# Substitutions in a minibinder against a bacterial thiamine-phosphate synthase

The target is a bacterial secondary thiamine-phosphate synthase enzyme.

Target sequence: MKVLHQFITVSTRGKRTYEITQAIQGVVRQSLVRTGVVTVFIRHTSASLVTYENVDPTAREDLHAYFERAVPEGDPNLVHTTEGSDDSTGHLRAALTRTSETFPIVCGSLTLGTWQGIFVFEHRKTAHSRVVDITAIGI

Starting binder sequence: MKKYNVKLTIKENGVEEVITAELEAEDYEELAEAIIELVLKKYPDADLVIAADNEKDGKIGFTVYVERLPDEDDEDEFPELIEIEVEVN

Predicted complex (target, then binder):
């Protein structure tokens, strides 16, 4: 049984998706796991994970536009307002998406589909450093 | 604060470049942030910078991934990807 944990730090600069697929593939390669799983966990409450289409950037533009409509800043029904206009909405957006993902490792590689990428979804409008834990486990 | 000596090895277009620096950080997570700042000074147009910790030959280090979007005038939409090996002493 092999186990490897690494963290990655992602420099984000505003609300959008930031692809981390290559970094995760790097951890899997270094782990020498042939058959198993990799877990991905983001340590934040205003950024999240999505597995999404990674070929046409308009697909991710649509994702962003949807969340701007579904969880708008300045909603008068939100009472958590002391940390900026995008803090409460960032928490809600993160709650509606994923904080962790698990992916199979087969023959030493992730088994992603041709058009699948793994992304940090940043919900704050200013620059942040986002930490993601990646653990590969298997044989 | 601790002081870390880092050596960045960059392989780009068949050319190897080495950068050394002394960085201050409380721990390896803050060191990763400091390394990202150093890389952003070299690649201020980077769209994405990711620092991943690693261990090589019993020594802690990082692999840094840099993604640069092509110029708007470039019909090639494929991002340029750079991997940087970082040794920590």
């Amino acid at each position: 049984m092999k186990v490897l944990h690494q963290f990655i730090t992602v420099s984000t600069r505003g609300k959008r998706t930031y692809e981390i697929t290559q970094a995760i593939q790097g951890v899997v390669r270094q782990s020498l796991v042939r058959t198993g799983v990799v877990t991905v966990f983001i340590r934040h409450t205003s950024a999240s994970l999505v597995t999404y289409e990674n070929v046409d950037p308009t697909a991710r533009e649509d994702l962003h536009a949807y969340f701007e409509r579904a969880v708008p800043e300045g909603d008068p029904n939100l009472v958590h307002t002391t940390e900026g206009s995008d803090d409460s909405t960032g928490h809600l957006r993160a709650a509606l998406t994923r904080t962790s993902e698990t992916f199979p490792i087969v023959c030493g590689s992730l088994t992603l589909g041709t058009w699948q990428g793994i992304f940090v979804f940043e919900h704050r409008k200013t620059a942040h450093s986002r930490v993601v834990d990646i653990t590969a486990i298997g044989i | 604060m601790k002081k870390y000596n880092v050596k960045l090895t960059i392989k780009e277009n068949g050319v190897e470049e080495v950068i050394t620096a002394e960085l201050e950080a409380e721990d390896y997570e803050e060191l990763a942030e400091a390394i990202i700042e150093l890389v952003l000074k070299k690649y201020p147009d980077a769209d994405l910078v990711i620092a991943a910790d690693n261990e090589k030959d019993g020594k802690i280090g990082f692999t840094v991934y840099v993604e640069r979007l092509p110029d708007e005038d470039d019909e090639d939409e494929f991002p340029e990807l750079i991997e940087i090996e970082v040794e920590v002493n």

All structures and binding effects described here are computed, and none is measured.

1. What does A46->E do in a binder loop where the alanine's backbone hydrogen-bonds to target R13? The design is a poorer predicted binder than its parent, the starting sequence. E46 only grazes R13, and binder E67 ends up near the like-charged target E19. Glutamate might seem a natural partner for arginine, but no salt bridge forms to replace the backbone bond.

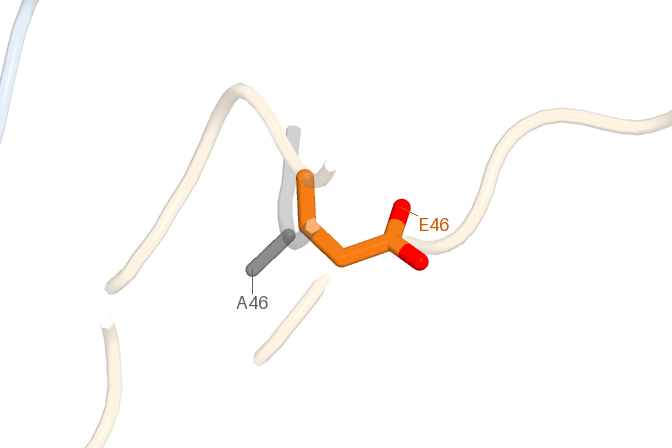
A46->E, with no target residue near enough to draw; close-ups show old side chains in gray, new ones in orange and target residues in blue. These views use one predicted model apiece and draw its polar contacts as dashes; the description keeps to bonds found in a majority of the models.

2. How does I36->Y/L48->M/I50->V fare? In the first helix, I36 rests on target T9; in the third strand, L48 meets target Y18 and I50 lies against target I8, V10 and I20. The design scores far below the parent, with no reliable placement on the target. Reshaping three hydrophobic side chains may spoil the fit, though none can be singled out.

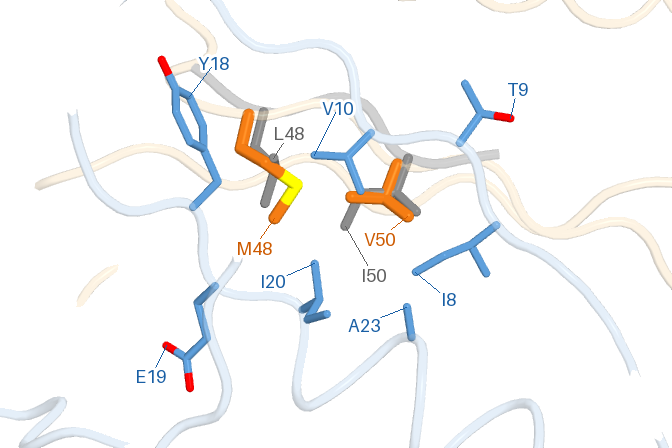
I50->V and L48->M, with target I8, V10, Y18 and I20.

3. What follows from A51->E, where the alanine pairs backbone to backbone with target T9? The substitution is expected to reduce affinity sharply, and the complex cannot be modelled with confidence. A long, charged side chain probably fits badly where the two strands meet, near the hydrophobic target I8.

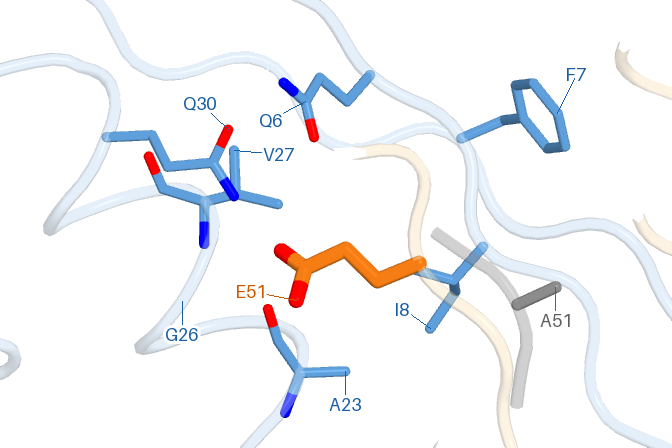
A51->E, with target F7, I8, A23 and V27.

4. Does D45->H matter, at a loop position with no steady target contact? The design is predicted to bind better and becomes the parent. H45 only brushes target R13, but binder P44 gains a backbone hydrogen bond to that arginine, I36 reaches target S11, and D47 replaces L48 against target Y18. The third strand's pairing also shifts by one residue, so that L48 bonds to target S11 and V49 takes over the I8, V10 and I20 patch. The gain may come from this rearrangement more than from histidine's own contact.

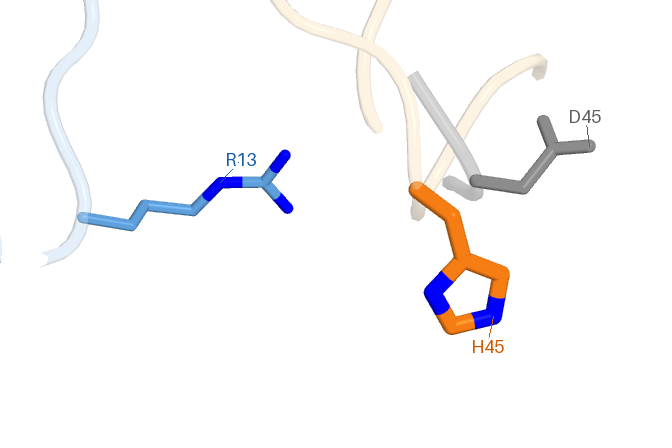
D45->H, with target R13.

5. What is the effect of D47->E/N54->M/Y65->V? D47 forms a salt bridge with target R16 and leans on target Y18. Loop residue N54 touches target L4 and hydrogen-bonds to target Q6 and Q30, while Y65, in the fourth strand, covers target Q22 and A23. Together the substitutions are expected to hurt badly. E47 and M54 make only glancing contacts, and V65 has no lasting one. Keeping the charge at 47 does not preserve the salt bridge here, but any of the three could be responsible.

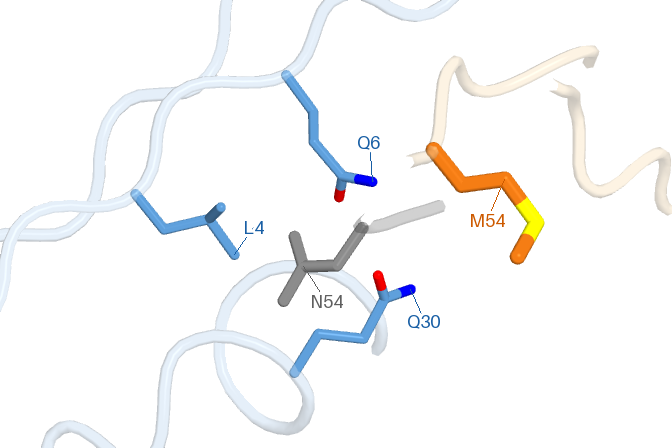
N54->M, with target L4, Q6 and Q30.

6. Consider E29->D/I50->V/Y65->A: what happens when all three side chains shrink? Helix residue E29 lies on target F7 and forms a salt bridge with target R43, I50 now pairs with target T9, and Y65 rests on target Q22 and A23. The result is a far poorer predicted binder, with no dependable pose. The shorter side chains may fail to reach their partners, although their separate effects are unknown.

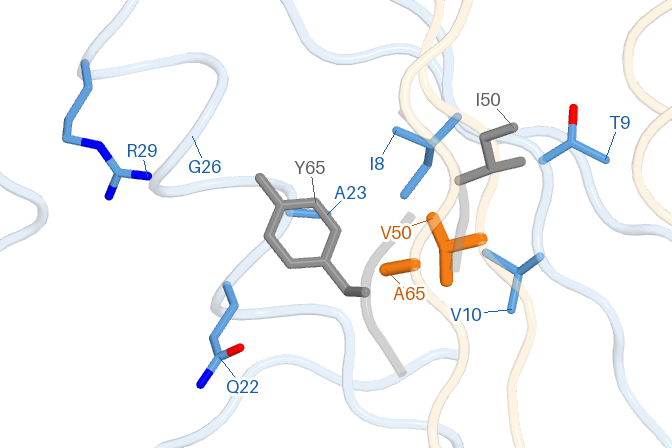
I50->V and Y65->A, with target I8, T9, Q22 and A23.

7. How does the design respond to D76->T, in a loop that makes no steady contact with the target? It scores below the parent. T76 stays off the target too, yet binder P44 loses its bond to target R13, and L48 returns to target Y18 as in the starting design. The contacts do not explain how this substitution causes the shift.

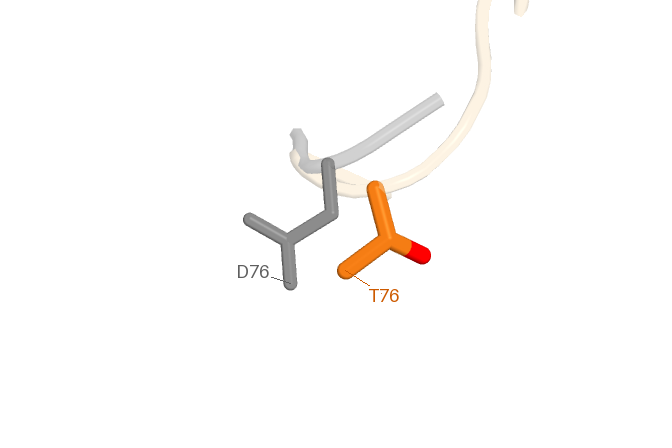
D76->T, with no target residue close enough to draw.

8. What comes of A32->L/E33->F/F62->Y? In the first helix, A32 sits against target F7 and E33 hydrogen-bonds to target S129; strand residue F62 just reaches F7. The design is predicted to bind much worse, and its placement is uncertain. Extra bulk may crowd F7, and phenylalanine cannot keep glutamate's hydrogen bond, but these effects are not separated.

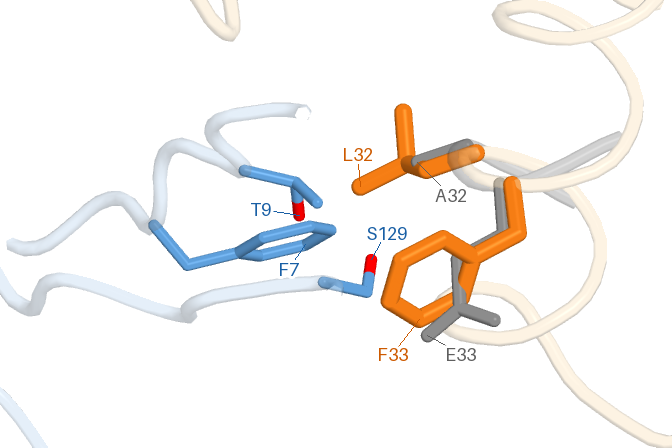
E33->F and A32->L laid onto the parent's pose, with target F7, T9 and S129.

9. Does E75->H change anything, given that this loop glutamate has no regular target partner? It is expected to reduce affinity. H75 finds no partner either, while binder V49 resumes its original pairing with target S11 and P44 lets go of target R13. The loss accompanies a return toward the starting arrangement, for no evident local reason.

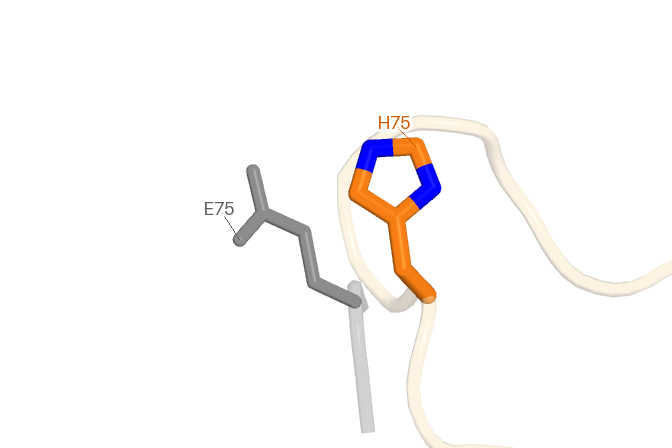
E75->H, with no target residue within drawing range.

10. Where does D47->T/A52->L/Y65->L leave the design? D47 engages target R16 and Y18, A52 pairs with and nestles against target F7, and Y65 covers target Q22 and A23. The design scores far below the parent. T47 touches R13 and Y18 without a salt bridge, L52 meets Q6 instead of F7, and L65 scarcely reaches Q22. Binder V49 also leaves target I20, suggesting a disturbance along the strand that cannot be assigned to one substitution.

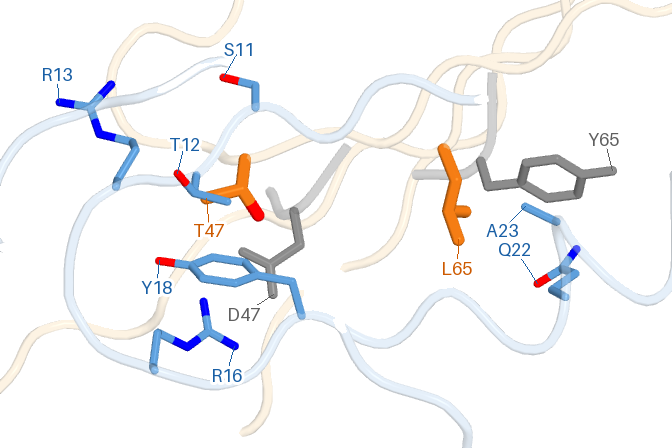
D47->T and Y65->L, with target R13, R16, Y18, Q22 and A23.

11. What about E29->S/D47->N/N54->A? E29 and D47 form salt bridges with target R43 and R16, respectively, and N54 hydrogen-bonds to target Q6 and Q30. The combination is expected to hurt greatly, and no convincing complex emerges. Removing both charged anchors along with an amide probably strips away too much polar pairing, though each one's share is unknown.

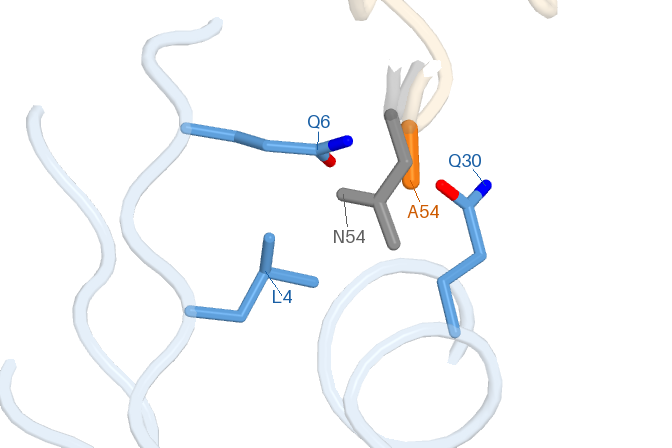
N54->A, with target L4, Q6 and Q30.

12. How much does G61->S matter, at a fourth-strand glycine with no consistent target contact? The design is a much poorer predicted binder. S61 also stays clear of the target, but binder D47 loses its salt bridge to target R16 and its contact with Y18, and V49 slips back to pair with target S11. Even a small side chain here may alter the binder's internal packing.

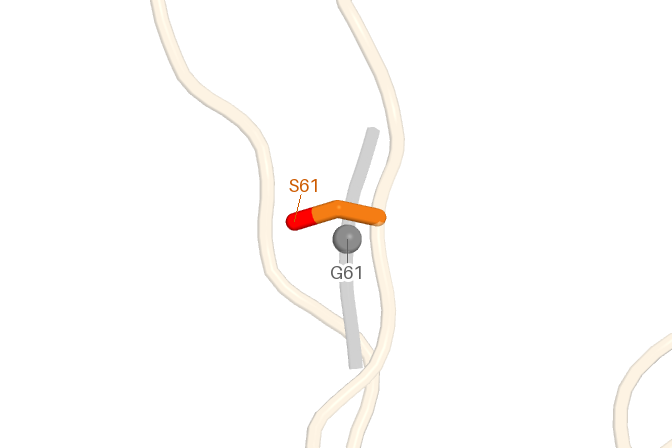
G61->S, with no target residue near enough to show.

13. What does N54->L do alone, replacing the amide that touches target L4 and hydrogen-bonds to target Q6 and Q30? The design is predicted to bind worse. L54 keeps the packing on L4 and Q30 and its own backbone bond to Q30, but cannot make the side-chain hydrogen bonds. Binder D53 also loses its backbone bond to Q6. With nothing gained in return, these polar losses probably account for the drop.

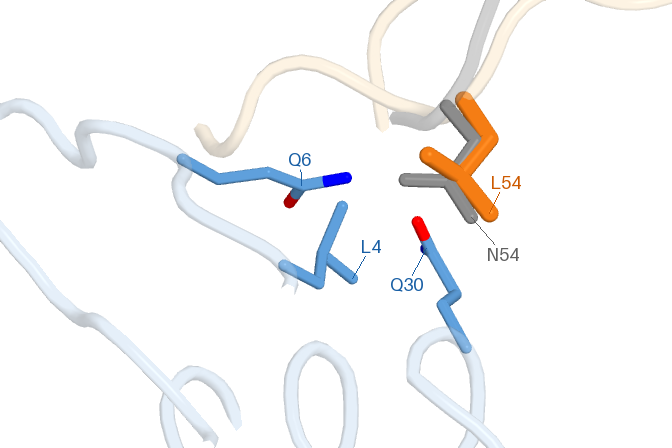
N54->L, with target L4, Q6 and Q30.

14. And D47->N alone, where the aspartate pairs with target R16 and rests on target Y18? It is expected to reduce affinity greatly. N47 still touches Y18, but the salt bridge disappears, as does binder D53's backbone bond to target Q6. Asparagine has nearly the shape of aspartate, so the missing negative charge is the likely cause.

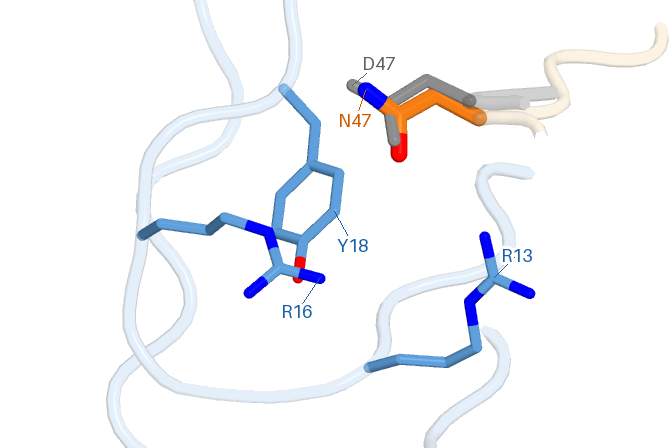
D47->N, with target R13, R16 and Y18.

15. How does A46->W/A51->Y/Y65->S compare with the parent? A46 bonds through its backbone to target R13, A51 now lies against target I8, and Y65 contacts target Q22 and A23. The design scores far lower and lacks a trustworthy pose. A ring at 51 may be too large for the space, in keeping with the glutamate result there, but the other two substitutions could also contribute.

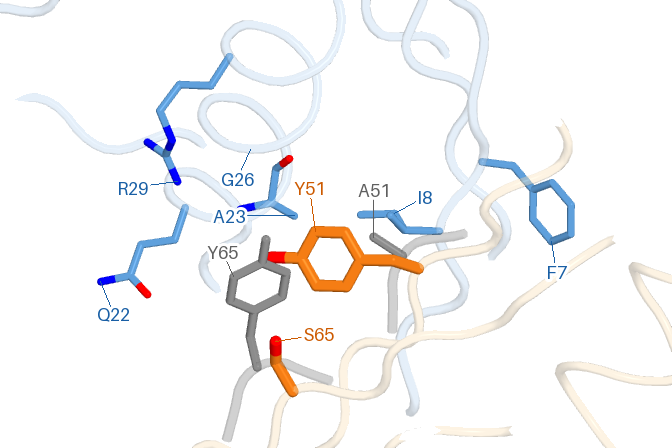
A51->Y and Y65->S, with target F7, I8, Q22 and A23.

16. What results from V18->I/L40->R/N54->K? Second-strand V18 has no steady target contact, helix residue L40 grazes target S11 and R13, and N54 engages target L4, Q6 and Q30. The design is a better predicted binder and becomes the parent. I18 remains off the target, while R40 hydrogen-bonds to S11 and lies against R13 despite their like charges. K54 keeps the same contacts that leucine did, and binder I36 loses touch with target T9 and S11. The new R40 contacts may outweigh the losses, but no design tests that substitution alone.

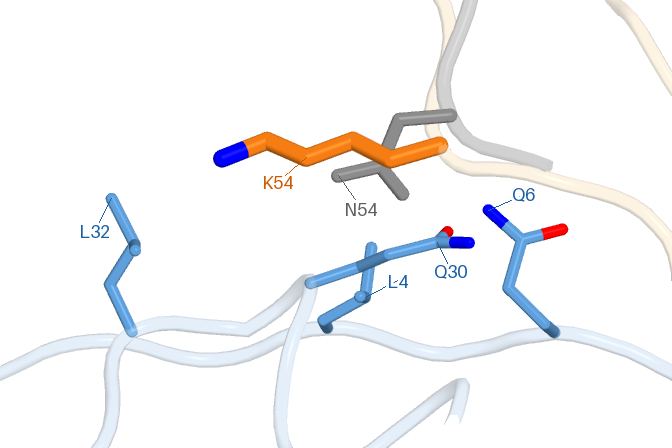
N54->K, with target L4, Q6, Q30 and L32.

17. What happens with V49->R, where the valine sits against target I8, V10 and I20? The design is predicted to bind far worse, with no well-defined complex. Arginine would bring a long side chain and a charge into a hydrophobic patch, which probably disrupts the strand pairing around it.

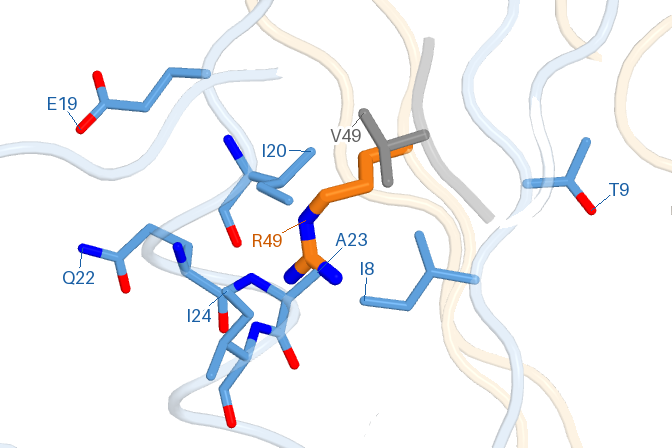
V49->R laid onto the parent's pose, with target I8, T9 and I20.

The best design overall is design 16, carrying V18->I/L40->R/D45->H/N54->K. It scores far above the starting binder, and its interface is predicted with confidence.

Final binder sequence: MKKYNVKLTIKENGVEEIITAELEAEDYEELAEAIIELVRKKYPHADLVIAADKEKDGKIGFTVYVERLPDEDDEDEFPELIEIEVEVN

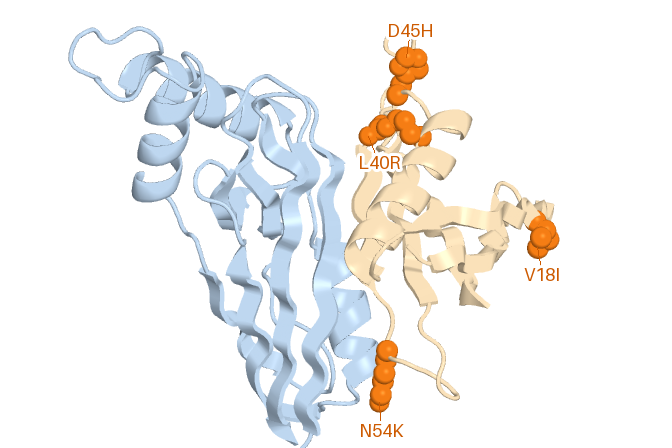
The final complex, with the target in pale blue, the binder in pale orange and the side chains that differ from the start as orange spheres.

The predictions favor a binder strand that pairs with the target's F7 to S11 strand through the backbones of L48, I50 and A52. Between these, compact nonpolar side chains suit the surface: V49 against target I8, V10 and I20, and A51 against I8. Long, charged replacements at either position are expected to hurt badly. Aspartate at 47, opposite target R16, has the clearest support among the polar contacts.

Around that strand, the favored design keeps E29 by target R43, a small A32 on target F7, E33 by target S129 and an aromatic Y65 over target Q22 and A23, although these are changed only in combinations. Near target S11 and R13, the predictions favor histidine at 45 and, less certainly, arginine at 40, but not glutamate at 46. At 54, leucine alone is unfavorable, while lysine is accepted alongside other substitutions. They also favor leaving G61, E75 and D76 in place, since substitutions that make no steady target contact can still shift the modelled interface.